Engineer: The target is a putative tail component of the bacteriophage HK97-gp10 family, from Anaerotignum: MARWAKVDFKQLTKLRDEVNKFHGEEFPKFQEKMEREMATRLVLKALKRTPTDPKDSPGIRAGWSIGDVRYEGGSYSIEVYNSCIYANSVEWGYLAKDGRTLIPGRFMLHLSEEELRQDADKVIEEKLMEVLRRGFP

The starting binder is this nanobody: QVQLVETGGGLVQPGGSLKLSCAASGSSVSDYATGWYRQAPGKQRELVATMTKGGSILSEDSVKGRFTISRDNAKNTVYLQMNSLKPEDTAVYYCNALDVDNPGLEYWGQGTQVTVSS

Predicted structure:
Amino acid sequence: MARWAKVDFKQLTKLRDEVNKFHGEEFPKFQEKMEREMATRLVLKALKRTPTDPKDSPGIRAGWSIGDVRYEGGSYSIEVYNSCIYANSVEWGYLAKDGRTLIPGRFMLHLSEEELRQDADKVIEEKLMEVLRRGFP
Amino acid sequence: QVQLVETGGGLVQPGGSLKLSCAASGSSVSDYATGWYRQAPGKQRELVATMTKGGSILSEDSVKGRFTISRDNAKNTVYLQMNSLKPEDTAVYYCNALDVDNPGLEYWGQGTQVTVSS
């Protein structure tokens, strides 16, 4: 399966140093939880753009998946992908079966990533404040 | 594998309220991204509201402020509180569960009819 997106939020890296001063290992758990939360939000946004009629695109909605959180080069990342064999064609567009009609792309993941970036700081701040209220004496 | 059963649909006057329930069995609703879709006659099924496993909510603009999604893990049930109903809210409402950690695992209920009419 091809990787379609990598969710990497640099503001989580900046917060790591501040939280690690006070909580030791709790910030890595927060970072993993946030990567999964953001990936889940990304998939739900993509589903809004994903065809719902199984006659047209069978299996495409069920193909959405979230990979494991990885830590590489000092940053956390997570993959979002679609295992349906036509997902790439629905994303970017394709020629219809008649060989002449261009079916425009849905941009299920691409547009959803752009929307998520506009939300990301607010969501991360809200979730971090929840943890800080519970975790600080 | 989860089975989903919607209840709570019916006929209601404009301005009225309904609360839909989606009872799950076979698995916990907390293992899924859960939500509500609707399909009006002649239209494609559209997202109404959904909740992540972590409890974050995504809603369509047309229902924000009027519809509220919630989850009761102890009852294994997802709810949609619908207030200030309008005729354009008339549709079959479907419960959905999606397991983003296991590709190919999406589940739908059979739907419940909501009709908003004078």
């Amino acid at each position: 399966m091809a990787r379609w997106a990598k969710v990497d939020f640099k503001q989580l890296t900046k917060l790591r140093d501040e939280v690690n001063k006070f909580h030791g290992e709790e910030f890595p758990k927060f970072q993993e939880k946030m990567e999964r939360e953001m990936a889940t939000r990304l998939v739900l946004k993509a589903l809004k753009r994903t065809p719902t009629d199984p006659k047209d695109s069978p299996g495409i909605r069920a193909g959405w998946s979230i990979g494991d959180v990885r830590y590489e080069g000092g940053s956390y990342s997570i993959e979002v992908y679609n295992s349906c064999i036509y997902a790439n064609s629905v994303e970017w567009g394709y020629l219809a079966k008649d060989g002449r009609t261009l079916i425009p792309g849905r941009f299920m993941l691409h547009l959803s990533e752009e929307e998520l970036r506009q939300d990301a700081d607010k969501v991360i701040e809200e979730k971090l404040m929840e943890v800080l209220r519970r975790g600080f004496p | 594998q989860v089975q989903l059963v919607e209840t709570g649909g019916g006929l209601v006057q404009p301005g009225g309220s309904l609360k839909l329930s989606c009872a799950a069995s076979g698995s916990s609703v907390s293992d899924y991204a859960t939500g509500w879709y609707r399909q009006a006659p002649g239209k494609q099924r559209e997202l109404v509201a959904t909740m992540t496993k972590g409890g974050s909510i995504l809603s369509e603009d047309s229902v924000k402020g009027r519809f509220t999604i919630s989850r009761d893990n102890a009852k294994n049930t997802v709810y949609l509180q619908m207030n200030s109903l309008k005729p354009e809210d008339t549709a079959v409402y479907y419960c959905n569960a999606l397991d983003v950690d296991n590709p190919g695992l999406e589940y739908w209920g059979q739907g419940t009819q909501v009709t908003v009419s004078s």

How does it sit?

Analyst: It has no reliably predicted placement on the target. Every structure and effect here is computed, and none rests on binding measurements. Numbering runs sequentially along each chain, not by an antibody scheme.

Engineer: The first step is G104L, in the binder's CDR3. What happens?

Analyst: Without a settled pose, G104 has no contacts to describe. The substitution is expected to enhance affinity greatly, and the variant becomes the parent sequence for the next step. L104 rests against target W64, so a hydrophobic side chain meeting that ring probably helps seat the loop.

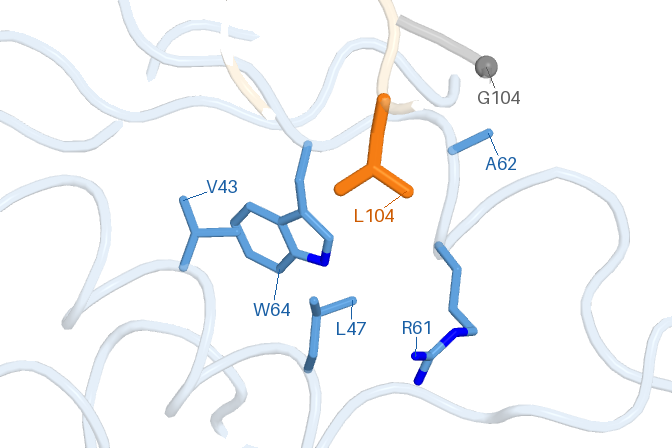
G104L near target R61, A62 and W64, with the old binder laid onto the new pose, the old side chain gray, the new one orange and target residues blue. In every panel, a dashed line is a polar contact in that particular model; the description keeps to bonds found in a majority of the models.

Engineer: What about K53T in CDR2 with L98I in CDR3?

Analyst: K53 only grazes target E37, while L98 lies against target L47. Predicted affinity is lower, so neither is kept. I98 still meets L47, but T53 has no lasting contact. Despite new packing elsewhere, binder G54 loses its backbone hydrogen bond to E37, which may explain the decline.

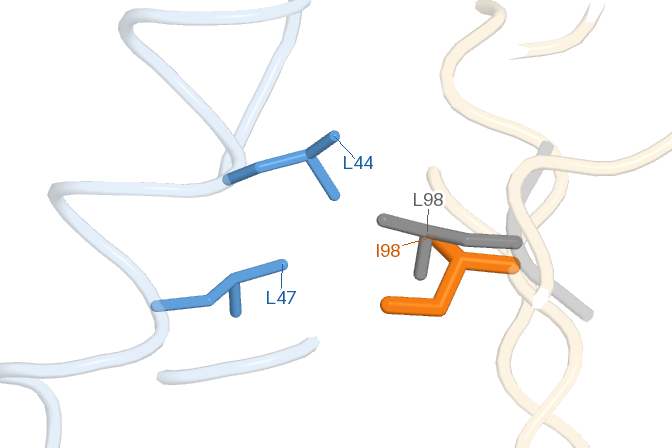
L98I beside target L44 and L47.

Engineer: And P103F, in CDR3?

Analyst: P103 makes no consistent contact. The substitution is expected to reduce affinity and is dropped. F103 merely brushes target W64. Binder T52 and L104 gain packing, but that seems not to repay the hydrogen bonds CDR2 loses to target E37 and R41, or binder V100 leaving target I66.

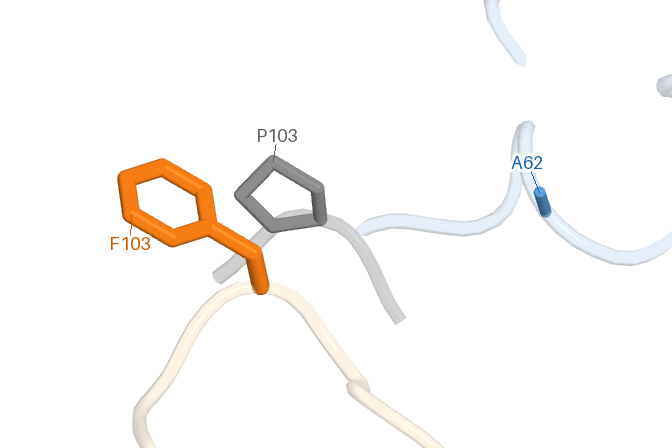
P103F with target A62.

Engineer: What does G54Y do in CDR2?

Analyst: G54 hydrogen-bonds through its backbone to target E37 and K127. Predicted affinity is higher, and Y54 joins the parent sequence. Both bonds survive, and the tyrosine packs against target K33, M34, E37 and K127. It probably helps by covering helical surface that glycine leaves bare.

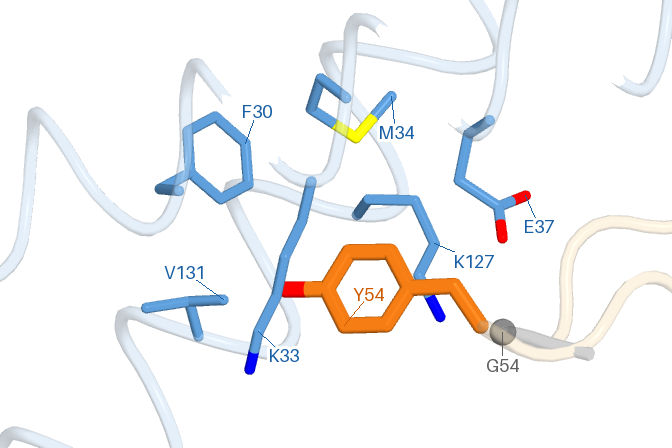
G54Y among target K33, M34, E37 and K127.

Engineer: Suppose P103F is paired with L104R.

Analyst: P103 still has no regular partner, and L104 sits against target A62 and W64. The pair lowers predicted affinity and is discarded. F103 now lies against target V43, A62 and the strand from W64 to I66, but R104 hardly reaches A62. Binder L98 and V100 lose target L47 and I66, respectively, suggesting that the new packing displaces more useful contacts.

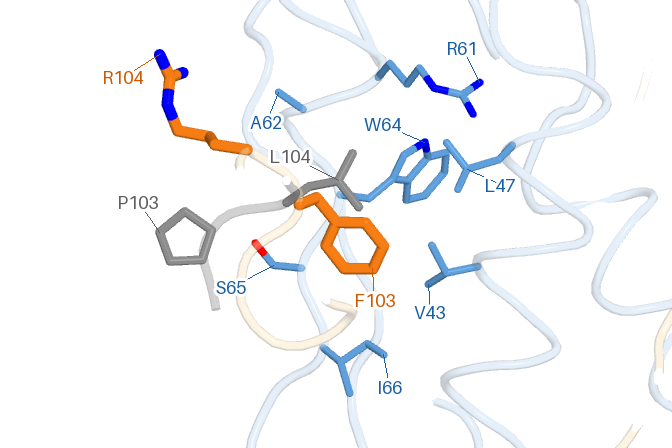
P103F and L104R near target V43, A62, W64 and I66, with the old binder laid onto the new pose.

Engineer: How do G55K and L98M fare?

Analyst: G55, in CDR2, skims target E37 and K127, and L98 contacts target L44 and L47. Together they are expected to reduce affinity, so the parent sequence stands. M98 keeps both leucines, while K55 only brushes K127. Some packing is gained elsewhere, but binder L104 leaves target W64 and the binder's own L47 leaves target K48, possibly the greater cost.

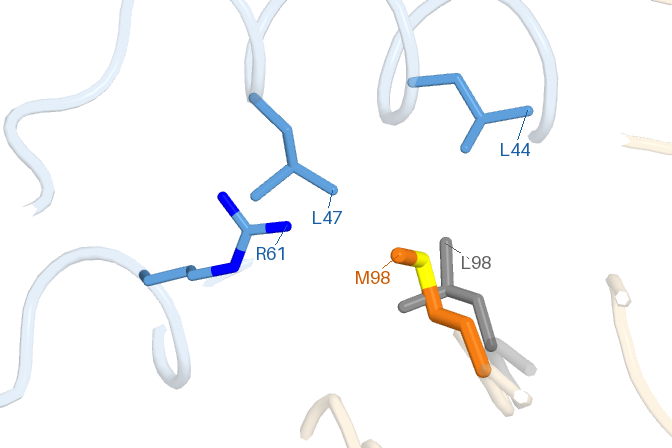
L98M with target L44, L47 and R61.

Engineer: What comes of Y54V with L98I?

Analyst: Y54 covers target K33, M34, E37 and K127, and L98 touches target L44 and L47. Predicted affinity is essentially unchanged, and the pair is not adopted. V54 retains E37 packing and the backbone bond to K127, while I98 retains L47. Gains elsewhere may offset the lost contacts: binder A33 meets target L44, and binder L104 forms a backbone hydrogen bond with target A62.

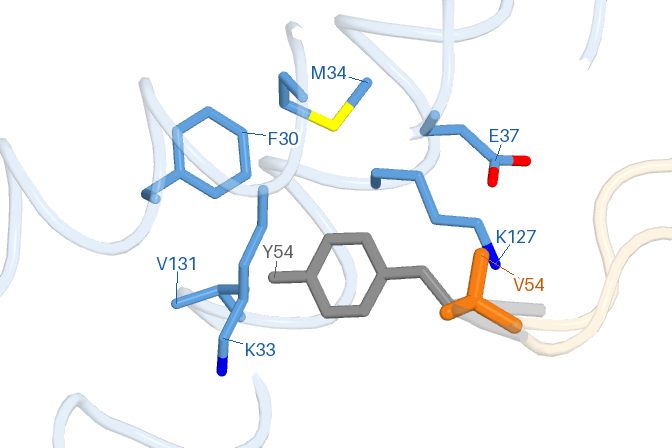
Y54V near target K33, M34, E37 and K127.

Engineer: And K53F alone?

Analyst: K53 has just its glancing contact with target E37. Predicted affinity falls, so lysine stays. The ring skims target R36, E37 and T40 without settling, and binder V100 loses target T40. The added bulk appears to find no snug site.

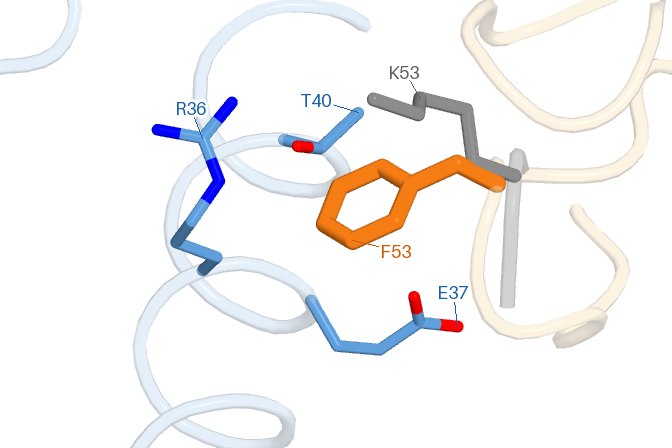
K53F beside target R36, E37 and T40.

Engineer: The next step combines S56F and L98A.

Analyst: S56, in CDR2, hydrogen-bonds to target E37 and R41, and L98 leans on target L44 and L47. Predicted affinity is far lower, and both are rejected. F56 packs against target E37 and K127, but its ring cannot make serine's bonds, and A98 has no lasting contact. Either loss could matter, and this step cannot separate them.

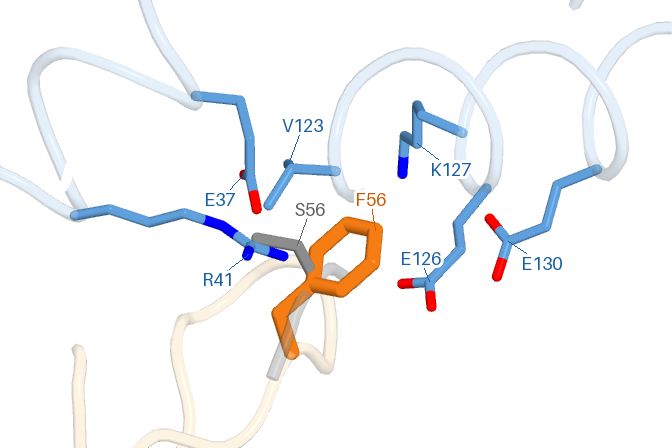
S56F with target E37, R41 and K127.

Engineer: What about L58S with L104R?

Analyst: L58, in CDR2, rests on target L44 and K45, and L104 on target A62 and W64. The pair is expected to reduce affinity sharply and is not kept. The binder no longer has a dependable pose, so new contacts cannot be read. Making hydrophobic positions polar in both loops plausibly removes too much support.

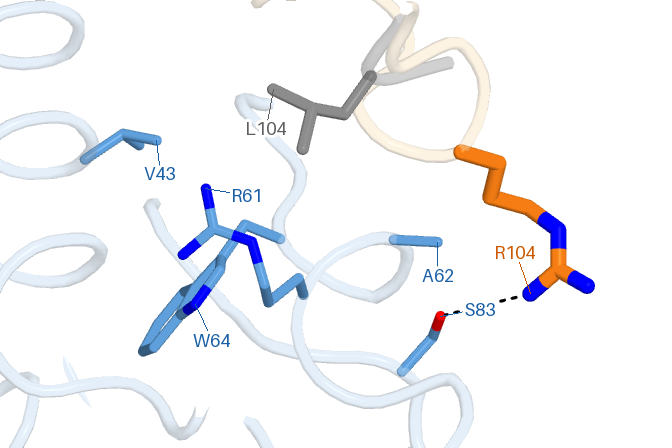
L104R near target R61, A62 and W64.

Engineer: And T52Q with S56K, both in CDR2?

Analyst: T52 hydrogen-bonds to target E37 and touches target T40, while S56 bonds to target E37 and R41. Predicted affinity drops steeply, leaving the parent sequence as it is. Again the placement is uncertain. The longer side chains may not fit this compact polar network, and lysine could be repelled by R41.

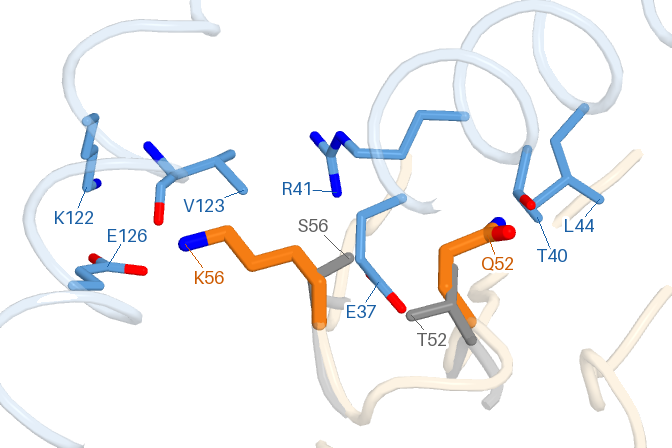
S56K and T52Q near target E37, T40 and R41, with the variant laid onto the earlier design's pose.

Engineer: How does Y54F with L104S compare?

Analyst: Y54 lies across target K33, M34, E37 and K127, and L104 against target A62 and W64. This variant has lower predicted affinity and is set aside. F54 preserves tyrosine's contacts and adds target F30, whereas S104 holds only A62. That points tentatively to the serine, although binder P103 picks up target W64 and S65.

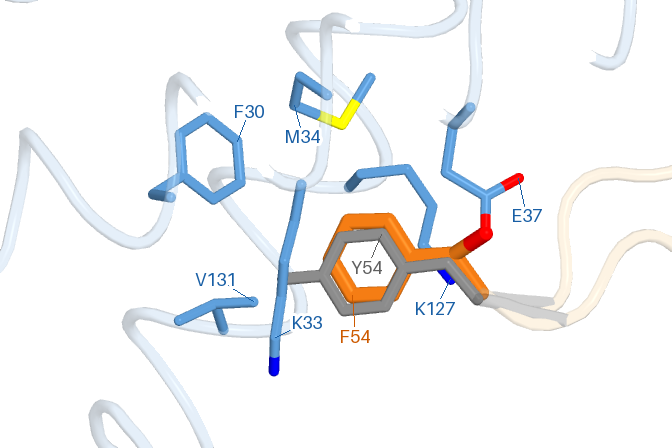
Y54F among target F30, K33, M34, E37 and K127.

Engineer: What follows from Y54L with L58I?

Analyst: Y54 has those same helix contacts, and L58 meets target L44 and K45. The pair is expected to enhance affinity, and both enter the parent sequence. L54 keeps less than tyrosine did: packing on target K33 and E37, and the backbone bond to K127. I58 adds target R41, and binder A33 reaches target L44. A closer fit along that helix is plausible, but neither substitution can be credited alone.

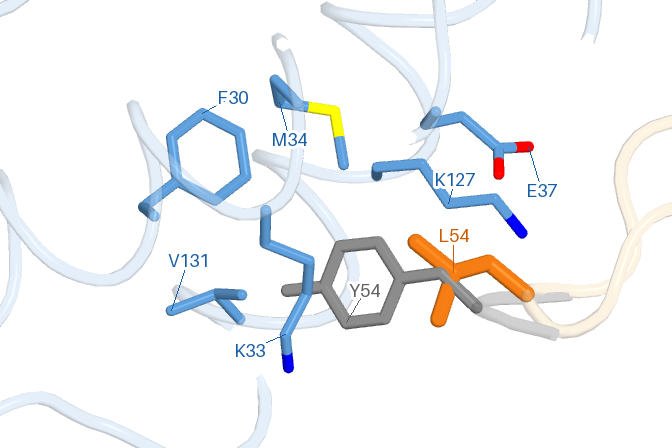
Y54L beside target K33, M34, E37 and K127.

Engineer: And L98I with V100I, in CDR3?

Analyst: L98 contacts target L44 and L47, and V100 contacts target T40 and I66. Predicted affinity rises, so both are carried forward. I98 holds only L47, while I100 adds target V43 to valine's partners. Binder L104 trades target W64 for packing and a backbone hydrogen bond with target A62. The extra carbon at 100 may fill hydrophobic space between helix and strand, though its effect is not isolated.

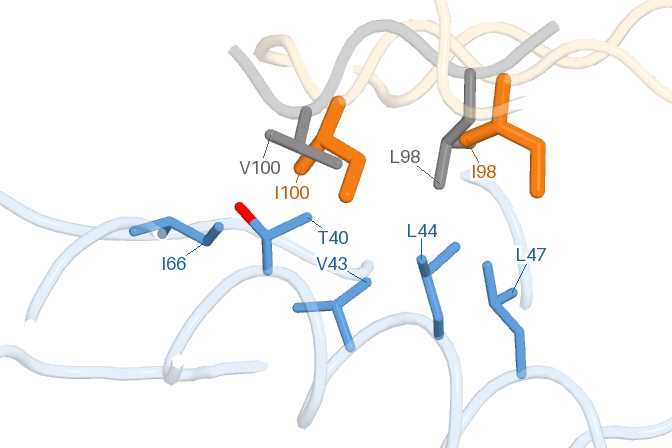
V100I and L98I with target T40, V43, L44, L47 and I66.

Engineer: What does T52N do?

Analyst: T52 hydrogen-bonds to target E37 and packs against both it and target T40. The substitution is expected to reduce affinity greatly, so threonine remains. N52 keeps the bond but loses the packing, and binder L54 leaves target K33, though CDR3 gains contacts. Threonine's branched shape therefore seems to matter beyond its hydrogen bond.

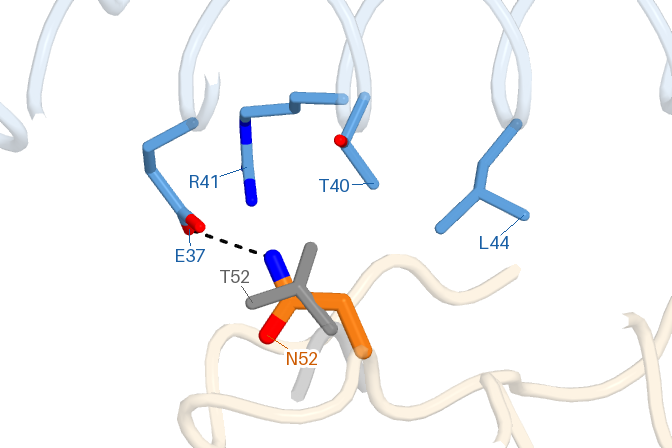
T52N near target E37, T40, R41 and L44.

Engineer: Which design comes out best overall?

Analyst: The one carrying G54L, L58I, L98I, V100I and G104L. Its interface is confidently modelled, and its predicted affinity is far above the starting design's: QVQLVETGGGLVQPGGSLKLSCAASGSSVSDYATGWYRQAPGKQRELVATMTKLGSIISEDSVKGRFTISRDNAKNTVYLQMNSLKPEDTAVYYCNAIDIDNPLLEYWGQGTQVTVSS

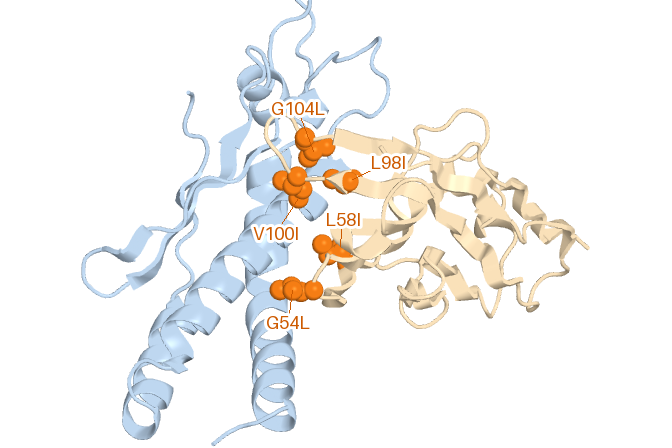
The whole final complex, with the target pale blue, the binder pale orange and side chains that differ from the start as orange spheres.

Engineer: So what does this target want from a binder?

Analyst: The predictions favor a compact polar cluster flanked by hydrophobic packing. In CDR2, that means T52 and S56 bonding to target E37, with S56 and the I57 backbone holding target R41. Binder position 54 accepts aromatic or aliphatic side chains, and I58 suits target R41, L44 and K45.

In CDR3 they favor aliphatic residues: I98 on target L47, I100 among target T40, V43 and I66, and L104 by target A62. Around these, binder A33 and T50 cover target L44, binder L47 and E60 engage target K48, and binder Y37 and E106 engage target R61, both glutamates through salt bridges.

They disfavor asparagine at binder position 52 and phenylalanine at 53 or 103. Judging only from paired substitutions, they also disfavor bulky residues at 56, alanine at 98 and polar residues at 58 or 104.